# Side-chain replacements in a minibinder against a Butyrivibrio XRE-family regulator

The surface covered by the binder was a largely helical patch of leucine, isoleucine, valine and methionine side chains, bordered by acidic residues. It belonged to a DNA-binding transcriptional regulator from Butyrivibrio with an XRE-family helix-turn-helix domain.

Target sequence: MGFADELQKARKDKNISQEELAEMLGVSRQSVSKWERSEGYPEVETLIAIAKNLHLSLDSLMHDELAQISDFEELSTLDADIYGPKLKTVAIDTVVKACMGTSPTNFEWIAGFFPEINFNDEFARIGRTRIQDVEDAQKELLKAINV

The 94-residue minibinder met this surface with its second and third helices.

Starting sequence: SAVREARDLIARMSAVKAKLQELLALYKAGQVTEQFRKELNEALMAFVGVYDEIARYIKDNPGESVKALRKEALRVLRQAQSILLRIVKRLKNQ

Predicted complex (target, then binder):
Amino acid sequence: MGFADELQKARKDKNISQEELAEMLGVSRQSVSKWERSEGYPEVETLIAIAKNLHLSLDSLMHDELAQISDFEELSTLDADIYGPKLKTVAIDTVVKACMGTSPTNFEWIAGFFPEINFNDEFARIGRTRIQDVEDAQKELLKAINV
Amino acid sequence: SAVREARDLIARMSAVKAKLQELLALYKAGQVTEQFRKELNEALMAFVGVYDEIARYIKDNPGESVKALRKEALRVLRQAQSILLRIVKRLKNQ
Repeated sequence: MGFADELQKARKDKNISQEELAEMLGVSRQSVSKWERSEGYPEVETLIAIAKNLHLSLDSLMHDELAQISDFEELSTLDADIYGPKLKTVAIDTVVKACMGTSPTNFEWIAGFFPEINFNDEFARIGRTRIQDVEDAQKELLKAINV
Repeated sequence: SAVREARDLIARMSAVKAKLQELLALYKAGQVTEQFRKELNEALMAFVGVYDEIARYIKDNPGESVKALRKEALRVLRQAQSILLRIVKRLKNQ
């Protein structure tokens, strides 16, 4: 996981020694050293304290390549009950633009979460859209899904 | 075999996911007890362990014969992580 690297980078950026961080967290220096070598993982309360003291988001600390969804076309493979609420936080214009450049299967999956929206009407209203704007909308939507 | 290993990993991560769903429900019901914290930390450690095994499996088994199983393992992993992150974020914001 990327936790070890993120922890070490954040600590060094703040010019804090492992000993100083350990004191801030109420743990041994050995614990901090082990975490930075990927030889363990902190308990939840300590993880929260790390985020607060180093001013990091939990997403950043727990970010990992395997868990991130990087392919917009894979959205239709996701569990709707888990990811549907995340998708619904995205502005409607962003959702509509993102759908302009996706497969029918993926479109139907996404559109299913917005039954009040007539996507064909919205496509006609927005009209021709630059590929970059579609891609930017897809990136924005993926960001919300990966939270 | 590669198939049996993938099915085992999927089952184990699914169990972690189910436990995290239970913990999220307990949190929403206001039942943040000492037992809740103990079980959450156990679930976190289980998640990290199974995560590492899935990562290793994916690296070791890139072939087409288990592609669907690799995708399913990643799907369950993402679902578990999402629930875990939701619980931890709510605890941080208290």

All structures and binding outcomes described here were predicted, and none was measured. Each candidate was built on the running best, initially the starting design, and compared with it. Replacements were always in the binder, and their contact partners are marked as the target's.

## The patch around target Val44

The first candidate had glutamate in place of Leu44, which lay against target Tyr41, Glu43 and Val44, and phenylalanine in place of Leu91, which grazed target Val44 and Ile48. The change seemed to hurt predicted binding. Glu44 kept the same neighbours and added a backbone hydrogen bond, and Phe91 met target Ile48, but binder Asn41, Lys89 and Lys92 lost some packing. Either a partly buried charge or the larger ring could have been responsible.

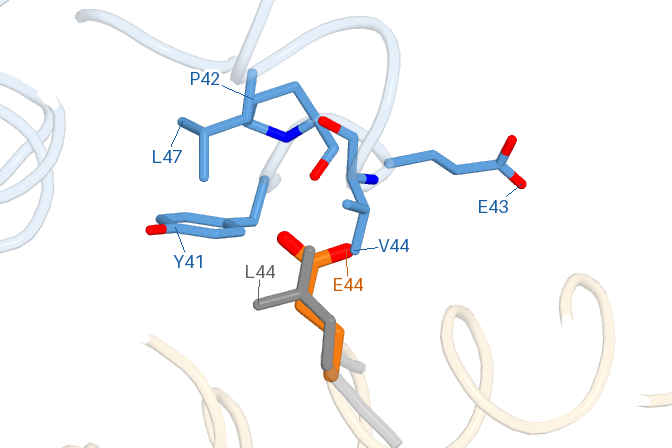
Glutamate in place of Leu44 beside target Tyr41, Glu43 and Val44, with the old side chain gray, the new one orange and target residues blue. Here and below, any dashes link polar atoms that lie close in one sampled model; some don't hold up in repeat predictions, and the text doesn't count them.

Next came phenylalanine in place of Val88, which rested on target Val44, Ile48 and Leu58. This variant's predicted affinity was lower than that of the running best, still the starting design. The ring reached target Leu47 and Met62 but left Ile48, and contacts shifted along the third helix, suggesting that it was too bulky for the site.

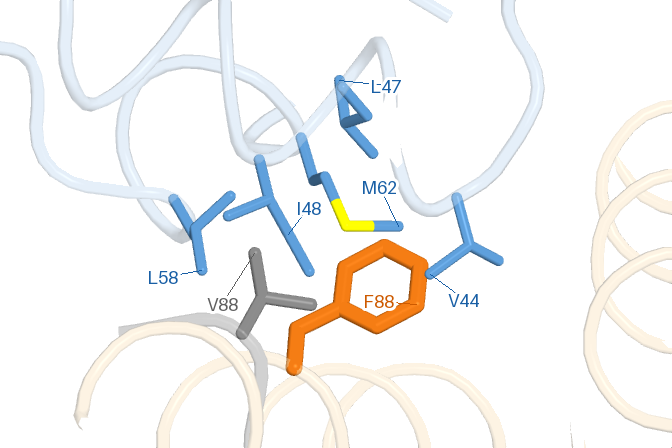
Phenylalanine in place of Val88, among target Val44, Leu47, Ile48, Leu58 and Met62.

## Target Leu58 to Ala67 and the adjoining surface

The third candidate carried arginine in place of Tyr51 and histidine in place of Gln81. The tyrosine had touched target Met1 and Leu66 and hydrogen-bonded to Asp64, while the glutamine had bonded to the backbone of target Met62. Introducing the pair raised predicted affinity, and both were carried forward. Arg51 formed a salt bridge with target Asp64, and His81 kept the backbone bond while adding contact with target Ala67. Charge pairing and closer packing may both have contributed, but neither replacement was tested alone.

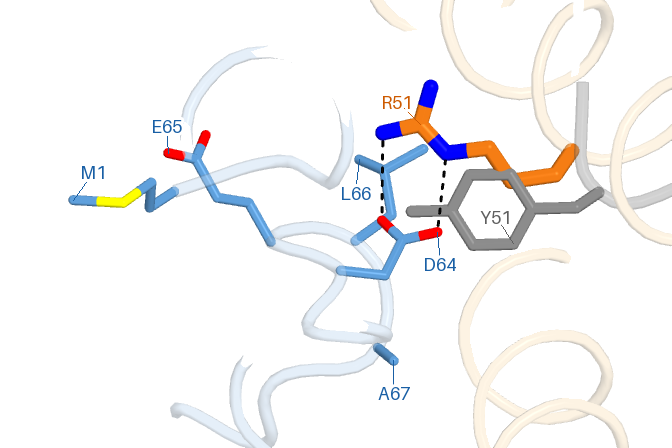
Arginine in place of Tyr51, near target Met1, Asp64 and Leu66.

Phenylalanine in place of Leu85 was combined with histidine in place of Lys89. The leucine had covered target Leu58, Asp59 and Met62, and the lysine had touched Leu58 and paired with Asp59. The change seemed to do nothing for predicted binding, and neither replacement was kept. Phe85 also reached target Ile82, whereas His89 lost the salt bridge, so a gain may have offset a loss.

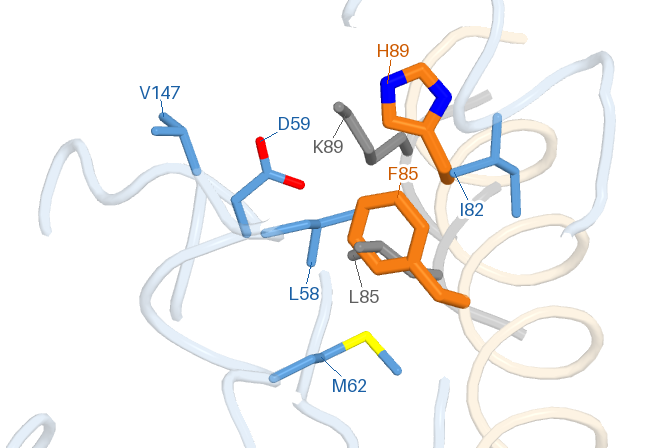
Phenylalanine in place of Leu85 and histidine in place of Lys89, with target Leu58, Asp59, Met62 and Ile82.

Another candidate put glutamate in place of Ser82, which skimmed target Ile82, Tyr83 and Lys86, and leucine in place of Val88, then touching target Val44, Ile48, Leu58 and Met62. Its computed affinity was about that of the running best. Glu82 hydrogen-bonded to target Tyr83, while Leu88 retained only Val44 and Met62, perhaps an even exchange.

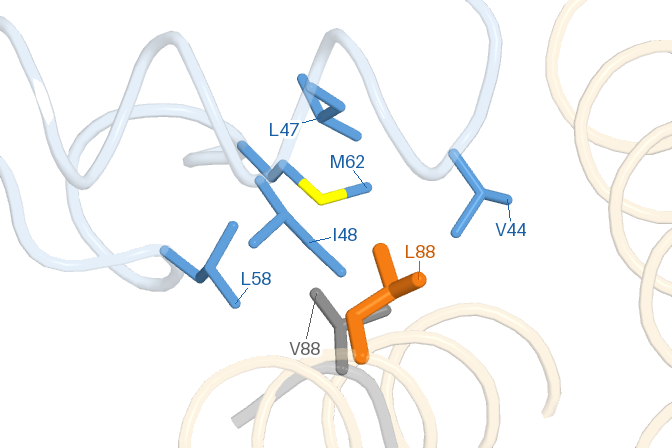
Leucine in place of Val88, with target Val44, Ile48, Leu58 and Met62.

Glutamate in place of Ile83, a neighbour of target Ile82, was paired with lysine in place of Leu85, which lay over target Leu58, Asp59 and Met62. Introducing both left predicted affinity about level. Glu83 scarcely reached the target, while Lys85 stayed on Met62 and formed a salt bridge with Asp59, possibly compensating for lost hydrophobic contact.

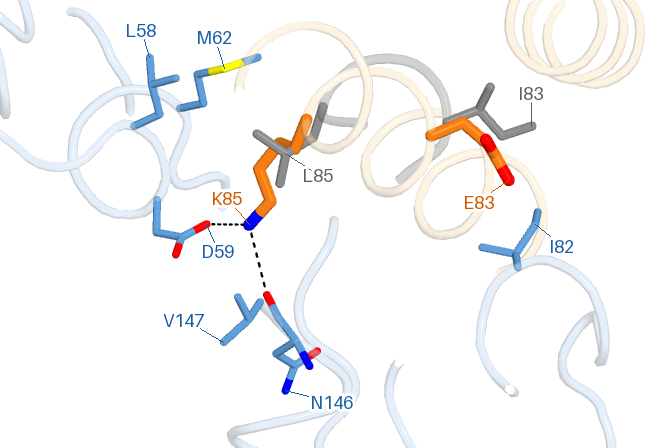
Lysine in place of Leu85 and glutamate in place of Ile83, near target Leu58, Asp59, Met62 and Ile82.

Glutamate in place of Arg75, which brushed target Thr77, accompanied alanine in place of Val88, seated among target Val44, Ile48, Leu58 and Met62. The change appeared neutral in the predictions. Glu75 remained peripheral, and Ala88 kept only Met62. The second helix gained contacts with target Met1 and Val44, which may have made up for the smaller side chain.

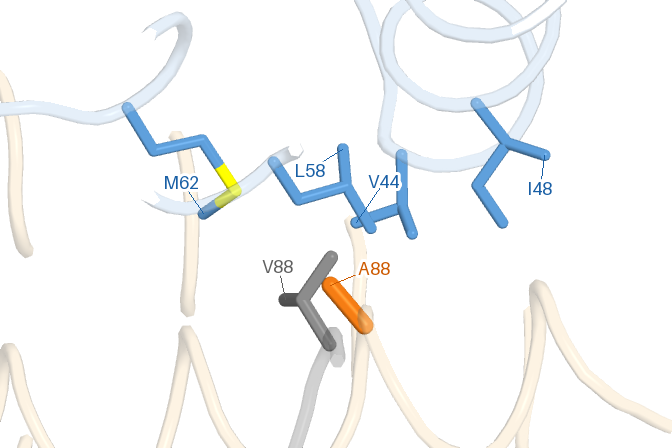
Alanine in place of Val88, facing target Val44, Ile48, Leu58 and Met62.

## The margins of the interface

The eighth candidate had asparagine in place of Gln21, which had no stable target contact, and serine in place of Gln79, only lightly touching target Asp79, Ile82 and Tyr83. Its modelled affinity roughly matched that of the running best. Neither new residue engaged the target any further, which probably explained the result.

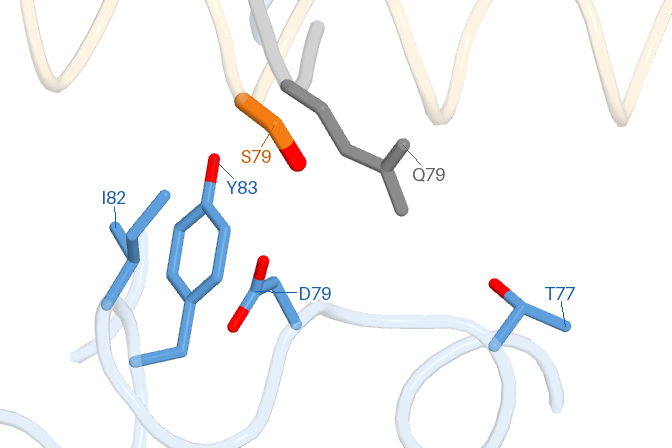
Serine in place of Gln79, near target Asp79, Ile82 and Tyr83.

Glycine in place of the same marginal Gln79 was then tried with tyrosine in place of His81, which touched target Ala67 and bonded to the Met62 backbone. Introducing them preserved predicted affinity. Gly79 lost touch with the target, while Tyr81 kept the histidine's interactions and also leaned on target Met62 and Asp64. The added packing brought no evident net benefit.

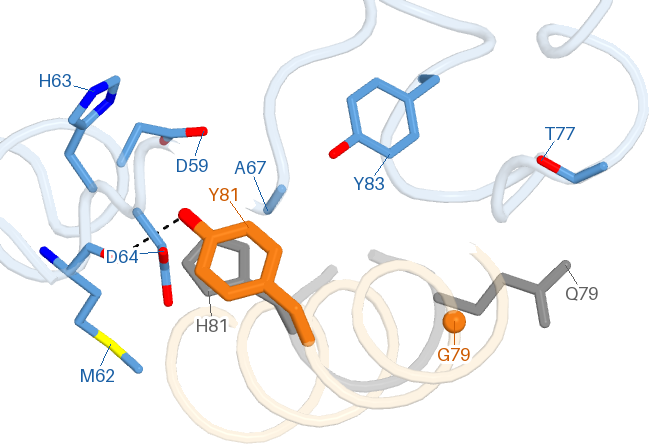
Tyrosine in place of His81 and glycine in place of Gln79, with target Met62, Asp64, Ala67 and Tyr83.

Tyrosine in place of Ile58 altered a second-helix position without a persistent target partner. This seemed to make no difference to computed binding. The tyrosine likewise found no partner, so the position probably lay outside the interface.

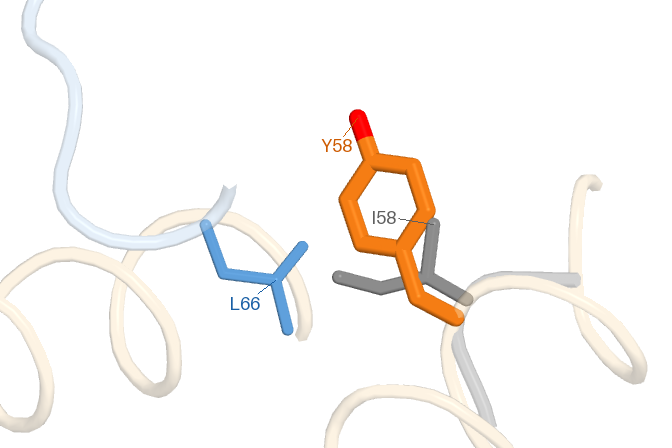
Tyrosine in place of Ile58, shown with target Leu66.

Arginine in place of Ser82 lengthened a side chain that just reached target Ile82, Tyr83 and Lys86. The variant's predicted affinity was seemingly unchanged. Arg82 settled against target Ile82 but approached the positive charge of Lys86, and repulsion may have cancelled the packing.

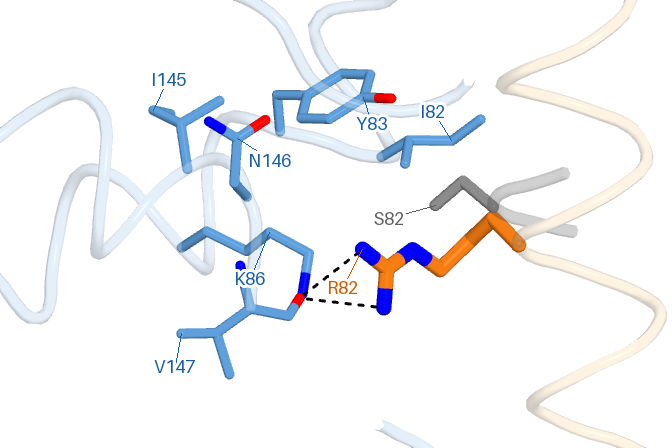
Arginine in place of Ser82, beside target Ile82, Tyr83 and Lys86.

Tyrosine in place of that loosely engaged Ser82 came with valine in place of Ile83, which rested on target Ile82. Introducing the two kept modelled affinity about where it was. Tyr82 gained contact with target Ile82 as Val83 lost it, so the packing may simply have moved between neighbours.

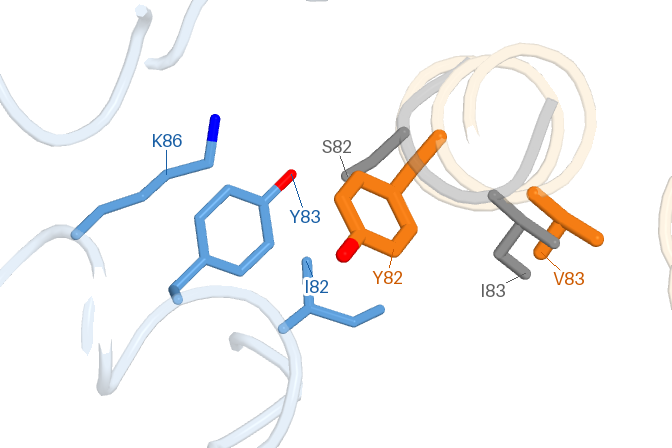
Tyrosine in place of Ser82 and valine in place of Ile83, with target Ile82, Tyr83 and Lys86.

The next candidate had glutamate in place of Asn41, which touched target Glu43 and Val44 and bonded to the Val44 backbone, and tyrosine in place of Leu74, which lay on target Leu66. The change seemed neither to help nor to hurt predicted binding. Both new residues preserved those contacts, which may have mattered more than the like charges of Glu41 and target Glu43.

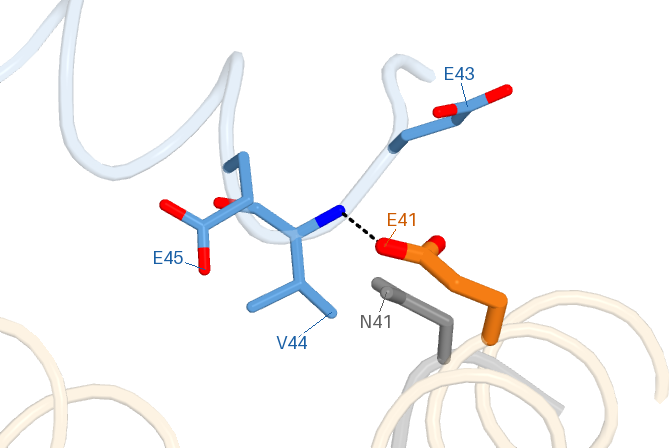
Glutamate in place of Asn41, beside target Glu43 and Val44.

Tyrosine in place of Arg75 changed a residue in glancing contact with target Thr77. Computed affinity was much the same as for the running best. Tyr75 lay against target Thr77 and Leu78 and bonded to the Thr77 backbone, so the contacts did not explain the lack of gain.

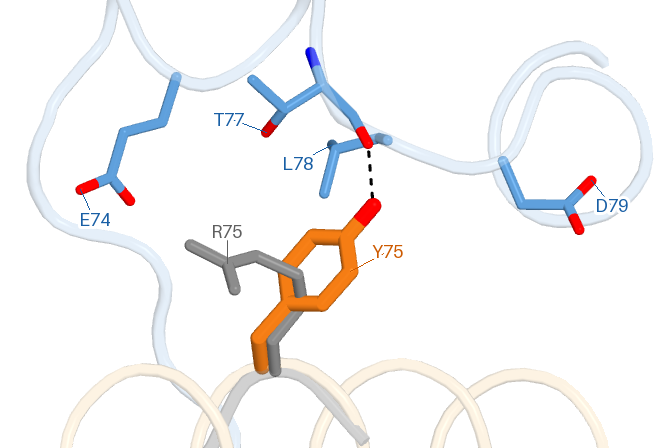
Tyrosine in place of Arg75, near target Thr77 and Leu78.

Aspartate in place of Asn41, the partner of target Glu43 and Val44, was combined with threonine in place of Ser82, at the fringe of target Ile82, Tyr83 and Lys86. Introducing them left expected affinity about the same, and the third candidate remained the running best. Asp41 kept the backbone bond but sat near the negative Glu43, while Thr82 met target Asp79. Any effects were probably small or opposed.

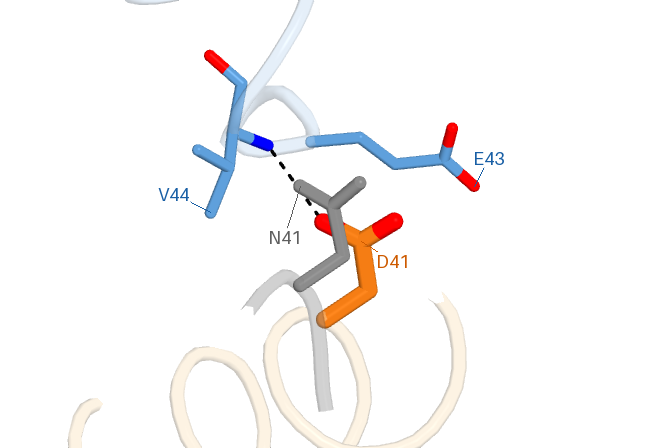
Aspartate in place of Asn41, with target Glu43 and Val44.

## The target surface along the binder's third helix

Asparagine in place of Arg86 removed a side chain that had hydrogen-bonded to the backbone of target Ile82. The change seemed to help predicted binding and was carried forward. Asn86 hydrogen-bonded to target Asp79 and Asp81 and nestled against Asp79 and Ile82, while binder Arg78 gained a bond to the backbone of target Gln68. The short amide probably fitted this acidic stretch better than the long arginine, despite the loss of positive charge.

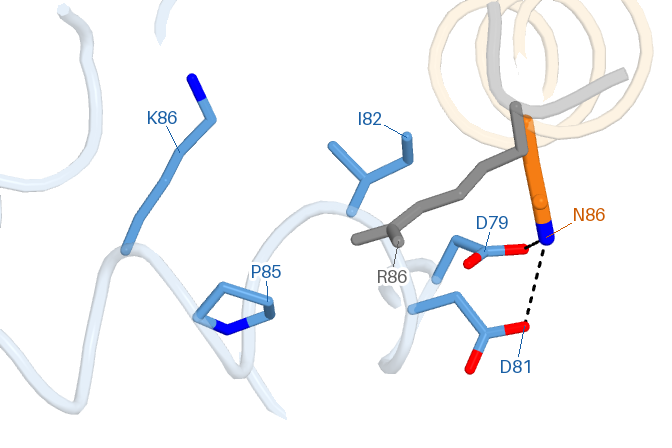
Asparagine in place of Arg86, beside target Asp79, Asp81 and Ile82.

Phenylalanine in place of Leu77, which touched target Leu66 and Ala67, was paired with asparagine in place of Lys89, which contacted target Leu58 and Ile82 and formed a salt bridge with Asp59. This variant's predicted affinity was higher than that of the running best, and both replacements were kept. Phe77 extended the leucine's coverage to target Asp64, while Asn89 retained only Leu58. Broader aromatic packing was a plausible cause, although the two contributions were not separated.

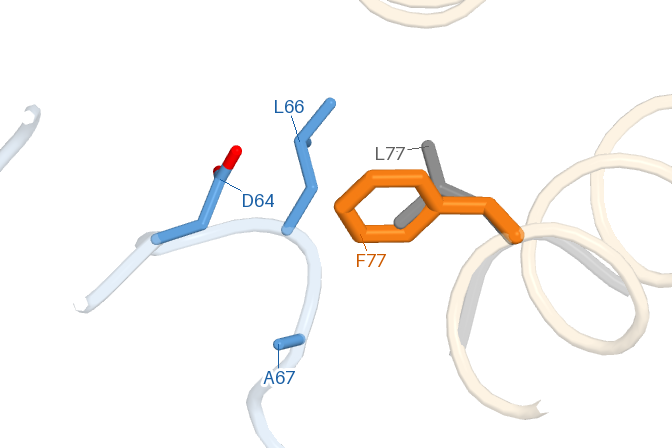
Phenylalanine in place of Leu77, with target Asp64, Leu66 and Ala67.

## The interface as a whole

That candidate was the best overall, differing from the start by Arg51, Phe77, His81, Asn86 and Asn89. Its predicted binding was far better than the starting design's, and its interface was modelled with confidence.

Final sequence: SAVREARDLIARMSAVKAKLQELLALYKAGQVTEQFRKELNEALMAFVGVRDEIARYIKDNPGESVKALRKEALRVFRQAHSILLNIVNRLKNQ

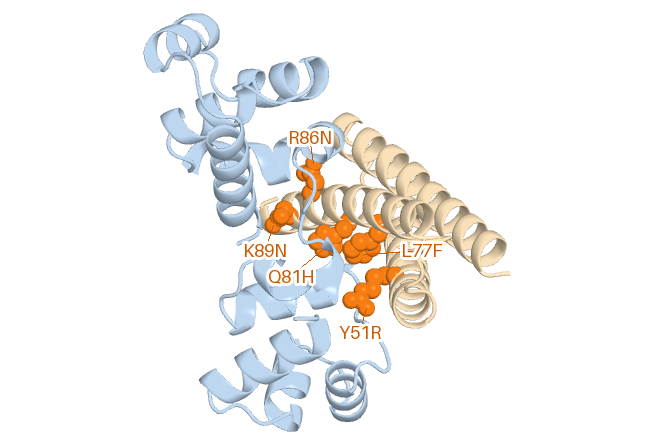
The final complex, with the target pale blue, the binder pale orange and side chains that differ from the start as orange spheres.

The predictions favored a hydrophobic centre, with binder Leu40, Leu44, Leu84, Leu85 and Val88 covering target Val44, Ile48, Leu58 and Met62. Beside it, they favored a short hydrogen-bonding amide at position 86 facing target Asp79 and Asp81, the only gain traced to a single replacement. Arginine at 51, opposite target Asp64, was favored together with histidine at 81, bonded to the Met62 backbone. So was phenylalanine at 77, over target Leu66 and Ala67, together with asparagine at 89, which indicated that the salt bridge to target Asp59 was dispensable.

The predictions disfavored phenylalanine at 88, where aliphatic residues were tolerated in paired replacements, and the combination of glutamate at 44 with phenylalanine at 91. Extra contacts from marginal positions 75 and 82 brought no predicted benefit. Overall, the modelled preference was for an uncrowded aliphatic centre, flanked by side chains suited to the acidic border in size as well as chemistry.